Q: A proline on cytidine deaminase, near the end of a helix and just before a loop, marks the site for this 68-residue minibinder.

The target sequence is: MKKTVYKKLNQIQKKLVCSAIKMLPTAYNPYSHFAVGAALLSSNNKIITGSNVENASYGLTICAERSALVRANAEGIRLIKKIAIVGQTAEKITGPCGACRQMIFEAAQISNQNIEIIMSDTKKGKVVIAKIEELLPLAFGPKNLKVNLKKYR

The starting binder is: MTKEEMLRELGRIMDAIPAGIKESDELWDEVVRHMLELNRLRNTDASEEEIQALSRKVRSLAARVAAQ

A model of the two together, with the target as the first chain:
């Protein structure tokens, strides 16, 4: 896990962070009042975005990362290299929840990529970068079930 | 225009603003505040007056960013 700052990010990382921030107005968050934006980078450098979609049954809430991943699949995109995540709180960074880590790990095995996760504040200040395998070690995924992942790429 | 149409138009205007902000923490903080207010208005029974008040602030911000 690497602590850094927005100014030290490369051009594509900065673009992903800004794309995630721009999703904050789109969140459906009447229960928590907390907006999150996410942006994925596909293997072909396409950016797919999402925001959280809450539900009165809290277990059915779809986080921004999962919203973006489902959207990417609907667009025929399963090969993901990077994910940026930005919550609405200035100067504070929150990592993905356990459910989101599991879905990102699924995408990582499909992609054959240890997906980079860029977690940023809204102020172009604090950034944390991690790989999904650091955030979910010894994870259970499609390879454990002997799935031929090449068929789904 | 309906409230839904006004909010959607405001979102389109706001979406273009961040790319124009040069090295200004003040303008950046302002656009983020307006993004969060738009999020709040879309998640409440916002009045037309509240939506128009935000629209005036967002259009003012867009003009100041363009004039940098």

How do they meet?

A: That proline is the target's Pro25, and binder residues Met35, Leu38 and Asn39 gather around it. Their helix, the binder's second, makes most of the contacts. All structures and binding outcomes here are computational estimates, and none has been measured.

Q: Each variant is compared with the incumbent, the best design so far. What does the binder swap T2S do to affinity?

A: It lowers the predicted affinity. Position 2 lies in a loop at the binder's start, where neither threonine nor serine keeps hold of the target, so the contacts don't explain the drop.

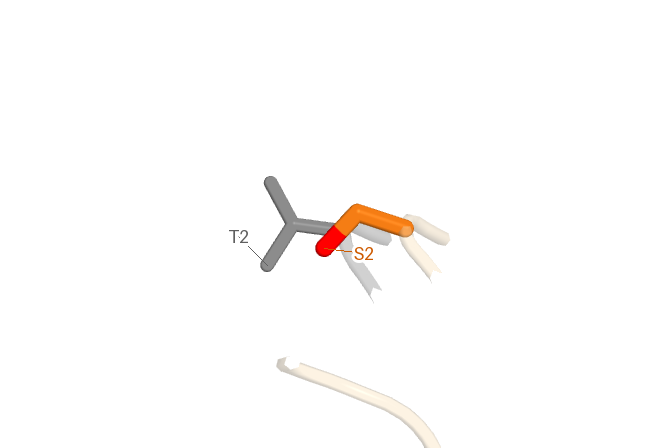
T2S is shown with the old side chain gray and the new one orange; target residues, blue in these close-ups, are too distant to appear. Dashes in these pictures mark polar contacts in a single prediction; the description keeps to bonds found in a majority of the models.

Q: Does L36F hurt binding?

A: Yes, predicted binding falls sharply. Leu36, on the binder's second helix, rests against the target's Leu24 and Gln88. With phenylalanine, the binder has no reliable placement, perhaps because a rigid ring fits poorly there.

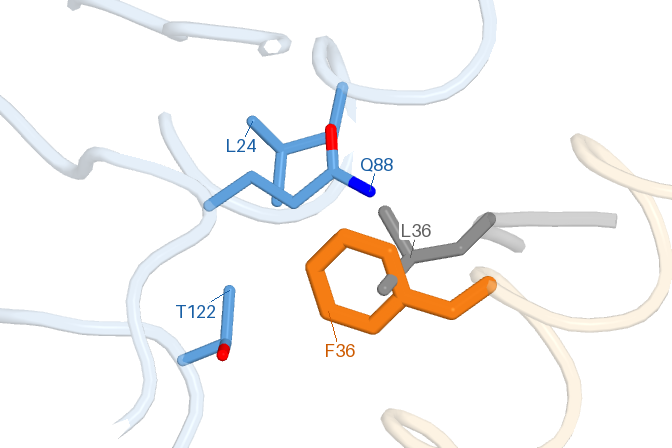
L36F is shown with target residues Leu24, Gln88 and Thr122.

Q: Is D29E favourable or unfavourable for binding?

A: Unfavourable, as modelled. Asp29, on the binder's second helix, forms a salt bridge with the target's Lys123, whereas glutamate only grazes that lysine. The charge is unchanged, which suggests that side-chain length matters.

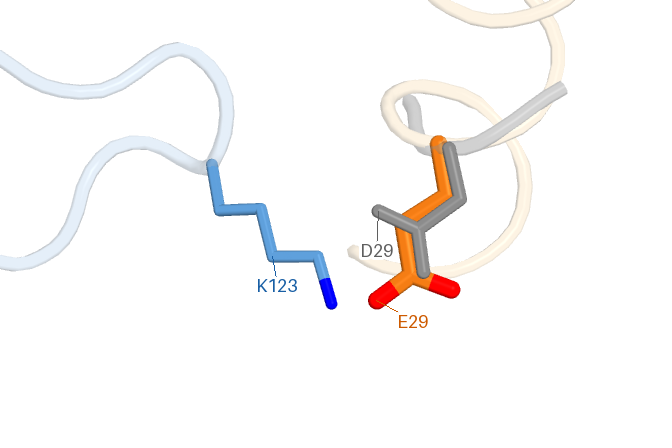
D29E appears beside the target's Lys123.

Q: What does D15Y do to affinity?

A: It greatly lowers the computed affinity. Asp15, on the binder's first helix, makes a salt bridge and a backbone hydrogen bond with the target's Lys22. Tyrosine cannot supply the negative charge, which may be why no convincing complex emerges.

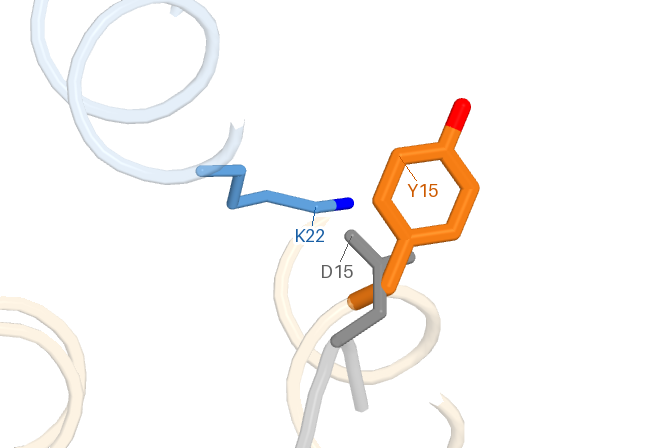
D15Y is drawn with the target's Lys22.

Q: Does D15E/L36F hurt binding?

A: Yes, the predicted loss is large. These swaps alter the binder's partners for target Lys22, Leu24 and Gln88, and the bound arrangement becomes uncertain. L36F is damaging alone, so this says little about glutamate at position 15.

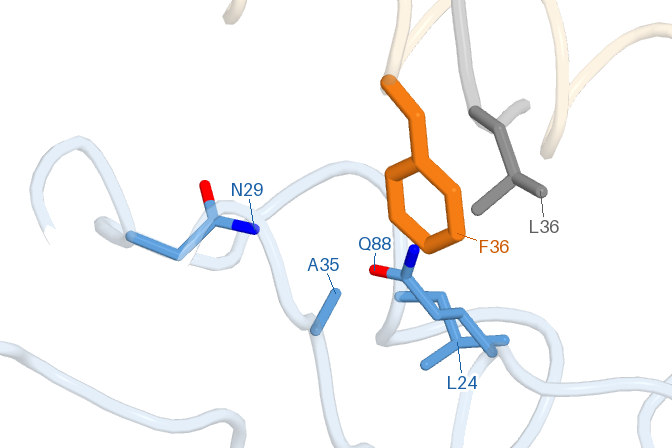
The L36F swap of this pair is shown with target Leu24, Asn29, Ala35 and Gln88.

Q: Is N39D/N43I favourable or unfavourable?

A: Strongly unfavourable in the prediction, with no dependable docking. On the binder's second helix, Asn39 hydrogen-bonds to the backbone of target Leu24 and Ala27, and Asn43 to that of Ala27 and Asn29. Each also makes a further hydrogen bond to target Asn29. Neither replacement side chain normally donates hydrogen bonds, so this network probably suffers, though the swaps can't be judged separately.

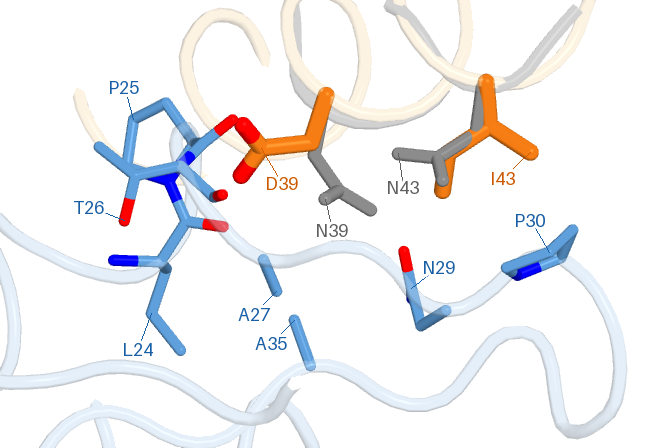
N39D/N43I is shown with target residues including Leu24, Pro25, Ala27 and Asn29.

Q: How does L36Q affect affinity?

A: Modelled affinity drops steeply. The binder's leucine gives way to a polar amide beside target Leu24 and Gln88, and no clear binding mode remains. Together with L36F, this suggests the spot needs both leucine's shape and its nonpolar surface.

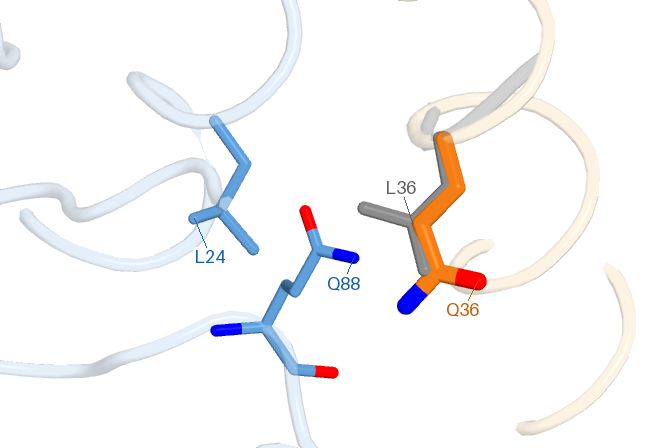
L36Q appears with the target's Leu24 and Gln88.

Q: Does P18K hurt binding?

A: Yes, it is expected to hurt badly. Pro18, in the loop after the binder's first helix, leans on the target's Lys22. The lysine variant can't be placed with confidence; it may loosen the loop or repel Lys22.

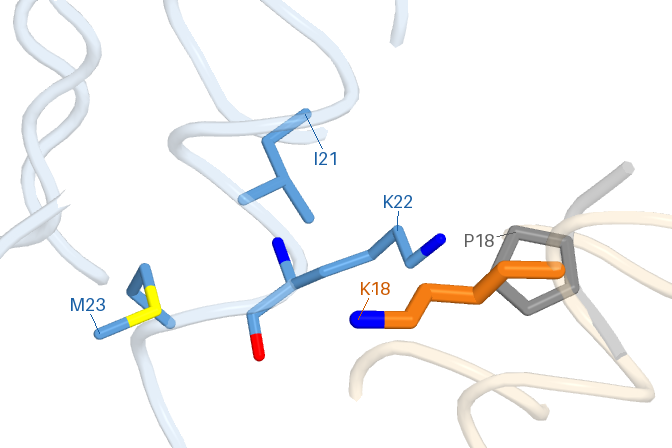
P18K is drawn with target Ile21, Lys22 and Met23.

Q: Would you call M35E/N43M favourable or unfavourable?

A: Highly unfavourable for predicted binding, leaving the complex ill defined. Binder Met35 lies across target Ile21, Lys22 and Pro25, where glutamate would put charge against a largely nonpolar surface. Methionine at binder position 43 cannot reproduce asparagine's hydrogen bonds. Either swap, or both, could be responsible.

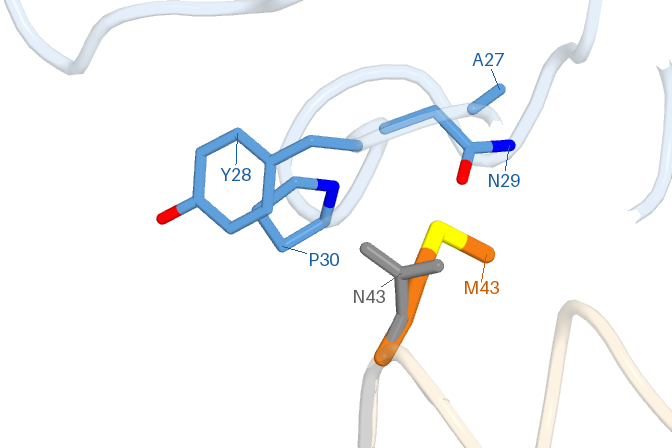
The N43M swap of this pair is shown with target Ala27, Tyr28, Asn29 and Pro30.

Q: What does N39K do to affinity?

A: It cuts predicted affinity severely, and no trustworthy placement remains. The amide of binder Asn39 can both donate and accept hydrogen bonds near target Leu24, Ala27 and Asn29. Lysine is charged and only donates, which probably suits that setting poorly.

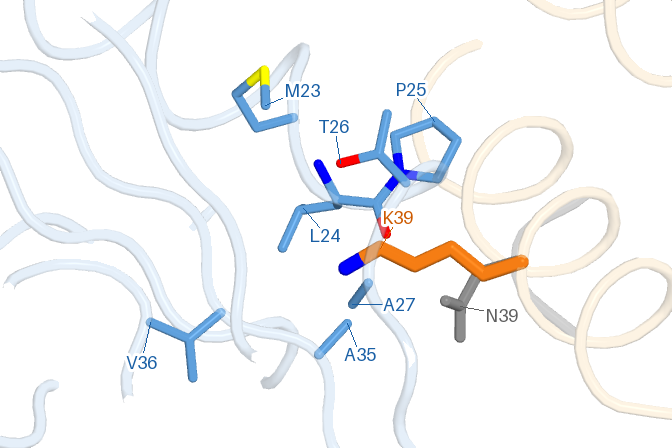
N39K appears with target residues including Leu24, Pro25, Thr26 and Ala27.

Q: Does S24H/D29N hurt binding?

A: Yes, heavily, according to the prediction, and the binder's position becomes unclear. Both swaps lie on its second helix. Binder Ser24 has no lasting target contact, while D29N removes the charge that pairs with target Lys123. That is a plausible cause, but the histidine may contribute.

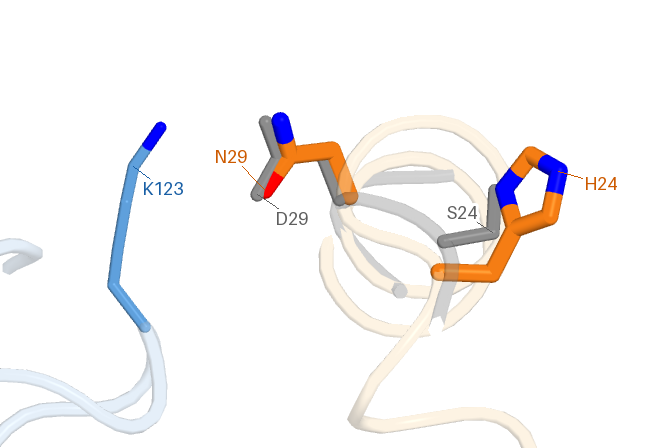
S24H/D29N is shown with the target's Lys123.

Q: Is M14F/R42K favourable or unfavourable?

A: Strongly favourable for predicted binding, and this variant replaces the starting design as the incumbent. Met14, on the binder's first helix, makes no consistent contact, but phenylalanine settles against target Cys18, Ile21 and Lys22. On the second helix, binder Arg42 brushes target Pro25 and Thr26, and lysine brushes only Pro25.

Elsewhere, binder Leu7 now meets target Pro25 and Thr26, and binder Trp28 reaches target Tyr6. A ring covering nonpolar surface is a plausible explanation, though this pair doesn't separate the two swaps.

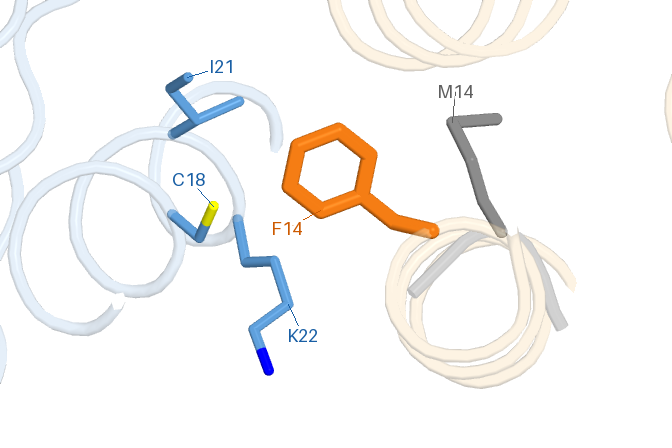
The M14F swap of this pair is drawn with target Cys18, Ile21 and Lys22.

Q: What does R59S do to affinity?

A: Nothing meaningful; predicted affinity holds steady, and the incumbent stays. Position 59, on the binder's third helix, doesn't engage the target with either side chain. Binder Lys42 gains a hydrogen bond to the backbone of target Pro25, and binder Asn43 meets target Tyr28, without evident benefit.

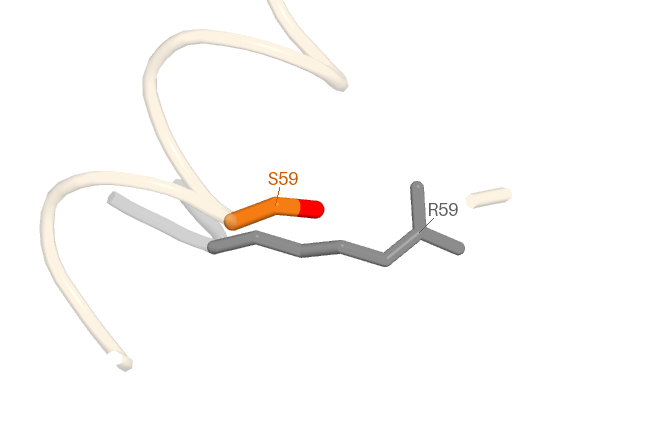
R59S is shown with no target residue near enough to draw.

Q: Does F14L hurt binding?

A: Yes, modelled binding is far weaker. Leucine fails to keep the ring's contacts with target Cys18, Ile21 and Lys22. Binder Leu7 also leaves target Pro25 and Thr26, and binder Asp15 stops packing against target Lys22. New backbone hydrogen bonds involving binder Asp15 and Lys42 don't compensate. Since Lys42 is still present, Phe14 itself matters, probably through its reach and broad face.

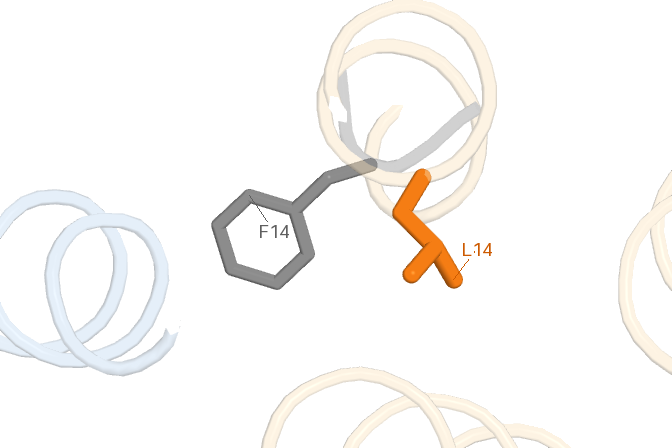
F14L is shown with no target residue within drawing range.

Q: Is L7A/N43A favourable or unfavourable?

A: Very unfavourable, as computed. Binder Leu7, on the first helix, covers target Pro25 and Thr26, while binder Asn43 bonds to the target loop and rests on its Asn29 and Pro30. Neither alanine maintains contact, presumably being too short, and a new hydrogen bond from binder Lys42 to the target backbone doesn't rescue them. Each swap's share of the loss is unknown.

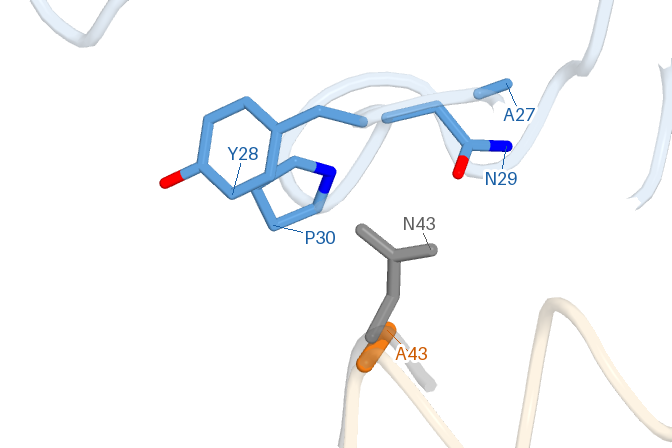
The N43A swap of this pair appears with target Ala27, Tyr28, Asn29 and Pro30.

Q: What does D15Y do to affinity now that the incumbent carries M14F/R42K?

A: It again lowers predicted affinity by a wide margin. Tyrosine lies against target Lys22, as aspartate does, but the salt bridge is gone, and binder Met35 loses touch with target Ile21. Packing apparently cannot stand in for charge here.

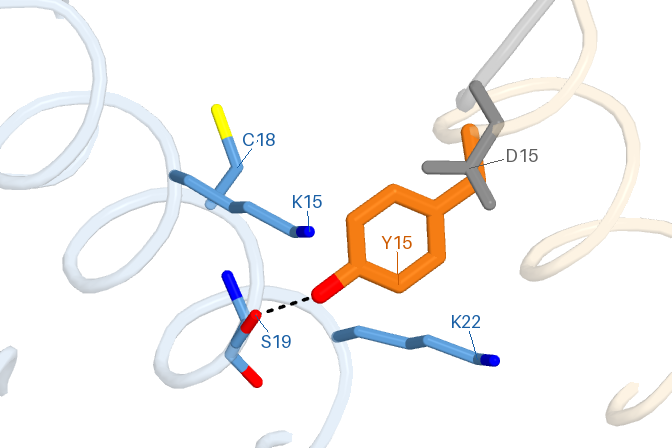
D15Y is shown with target Lys15, Cys18, Ser19 and Lys22.

Q: Does N39W hurt binding?

A: Yes, it weakens predicted binding. Tryptophan spreads over target Pro25, Ala27, Asn29, His33, Ala35 and Gln88, keeping hydrogen bonds to Asn29 and the Ala27 backbone. However, the bond to the target's Leu24 backbone disappears, and binder Asn43 loses one to target Asn29. There is room for bulk, but added packing seems not to repay the lost bonds.

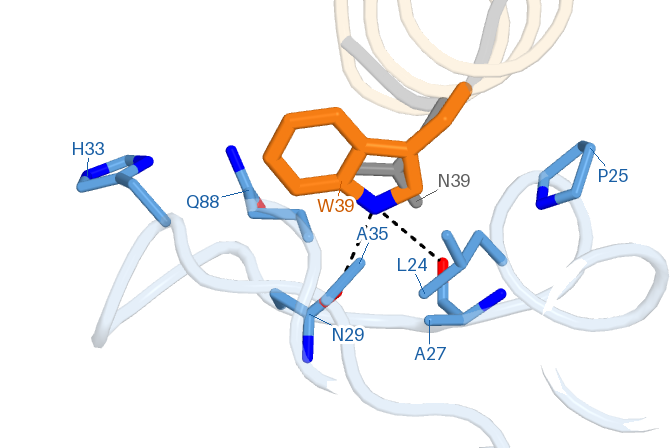
N39W is drawn with target Leu24, Pro25, Ala27, Asn29, His33, Ala35 and Gln88.

Q: Is G11A favourable or unfavourable?

A: Neither; it looks neutral in the prediction and isn't carried forward. At this position on the binder's first helix, glycine and alanine both merely skim target Lys22. Binder Met35 loses its contact with target Ile21 at no clear cost.

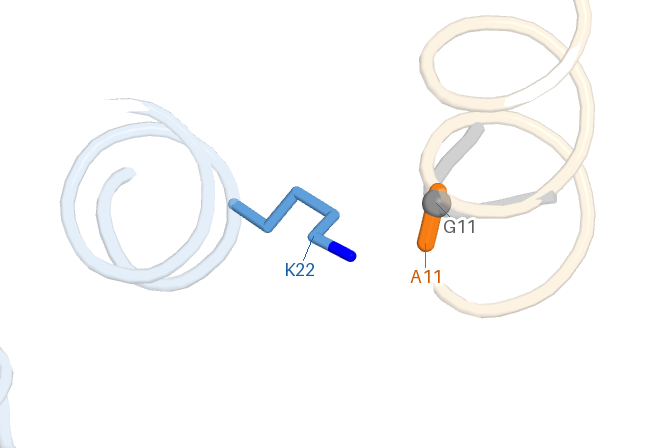
G11A appears beside the target's Lys22.

Q: What does L7I do to affinity?

A: It raises predicted affinity, and the variant becomes the incumbent. Isoleucine on the binder's first helix sits against target Pro25 and Thr26, just as leucine does. Branching nearer the backbone may give a snugger fit, but the contacts alone don't explain the gain.

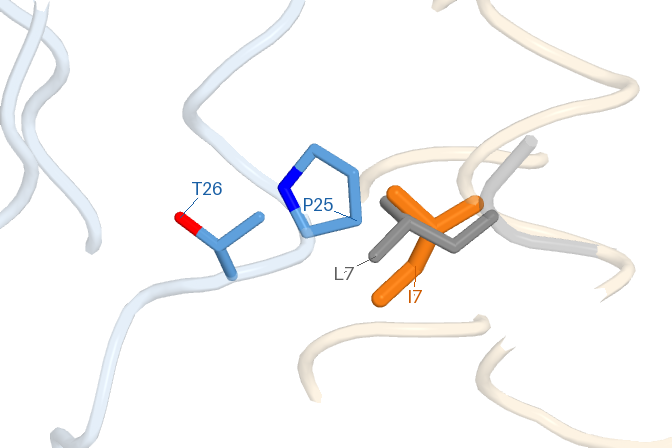
L7I is shown with the target's Pro25 and Thr26.

Q: Which design comes out best overall?

A: The one carrying L7I/M14F/R42K. It is predicted to bind far better than the start, and its interface is modelled with confidence.

Its sequence is: MTKEEMIRELGRIFDAIPAGIKESDELWDEVVRHMLELNRLKNTDASEEEIQALSRKVRSLAARVAAQ

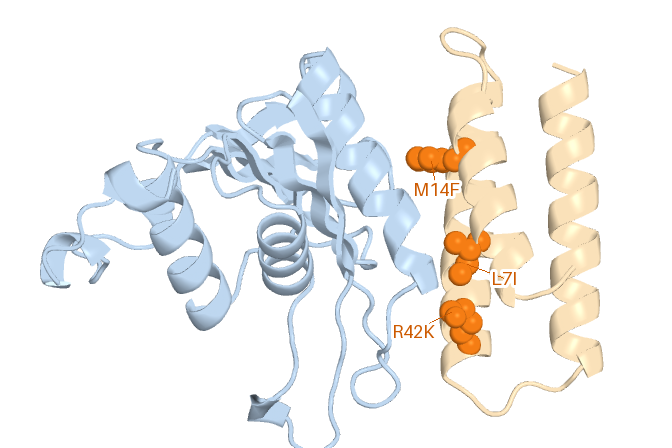
The whole final complex has the target in pale blue and the binder in pale orange, with the L7I/M14F/R42K side chains as orange spheres.

Q: What does this target want from a binder?

A: The predictions favour nonpolar cover along the target helix. That means phenylalanine at binder position 14 against target Cys18, Ile21 and Lys22, isoleucine at 7 against target Pro25 and Thr26, and leucine at 36 against target Leu24 and Gln88. Binder Trp28, Val32, Met35 and Leu38 complete the packing, though none is tested alone.

They also favour short polar side chains in particular places. Binder Asn39 and Asn43 hydrogen-bond along the target from Leu24 to Asn29. Binder Asp15 and Asp29 pair with target Lys22 and Lys123, and the untested binder Asp25 pairs with target Lys124.

On the binder, the predictions argue against shrinking Phe14 to leucine, making Leu36 aromatic or polar, trading Asp15's charge for a ring, lengthening Asp29, putting lysine at 18 or 39, and giving up the asparagines' hydrogen bonds for extra bulk.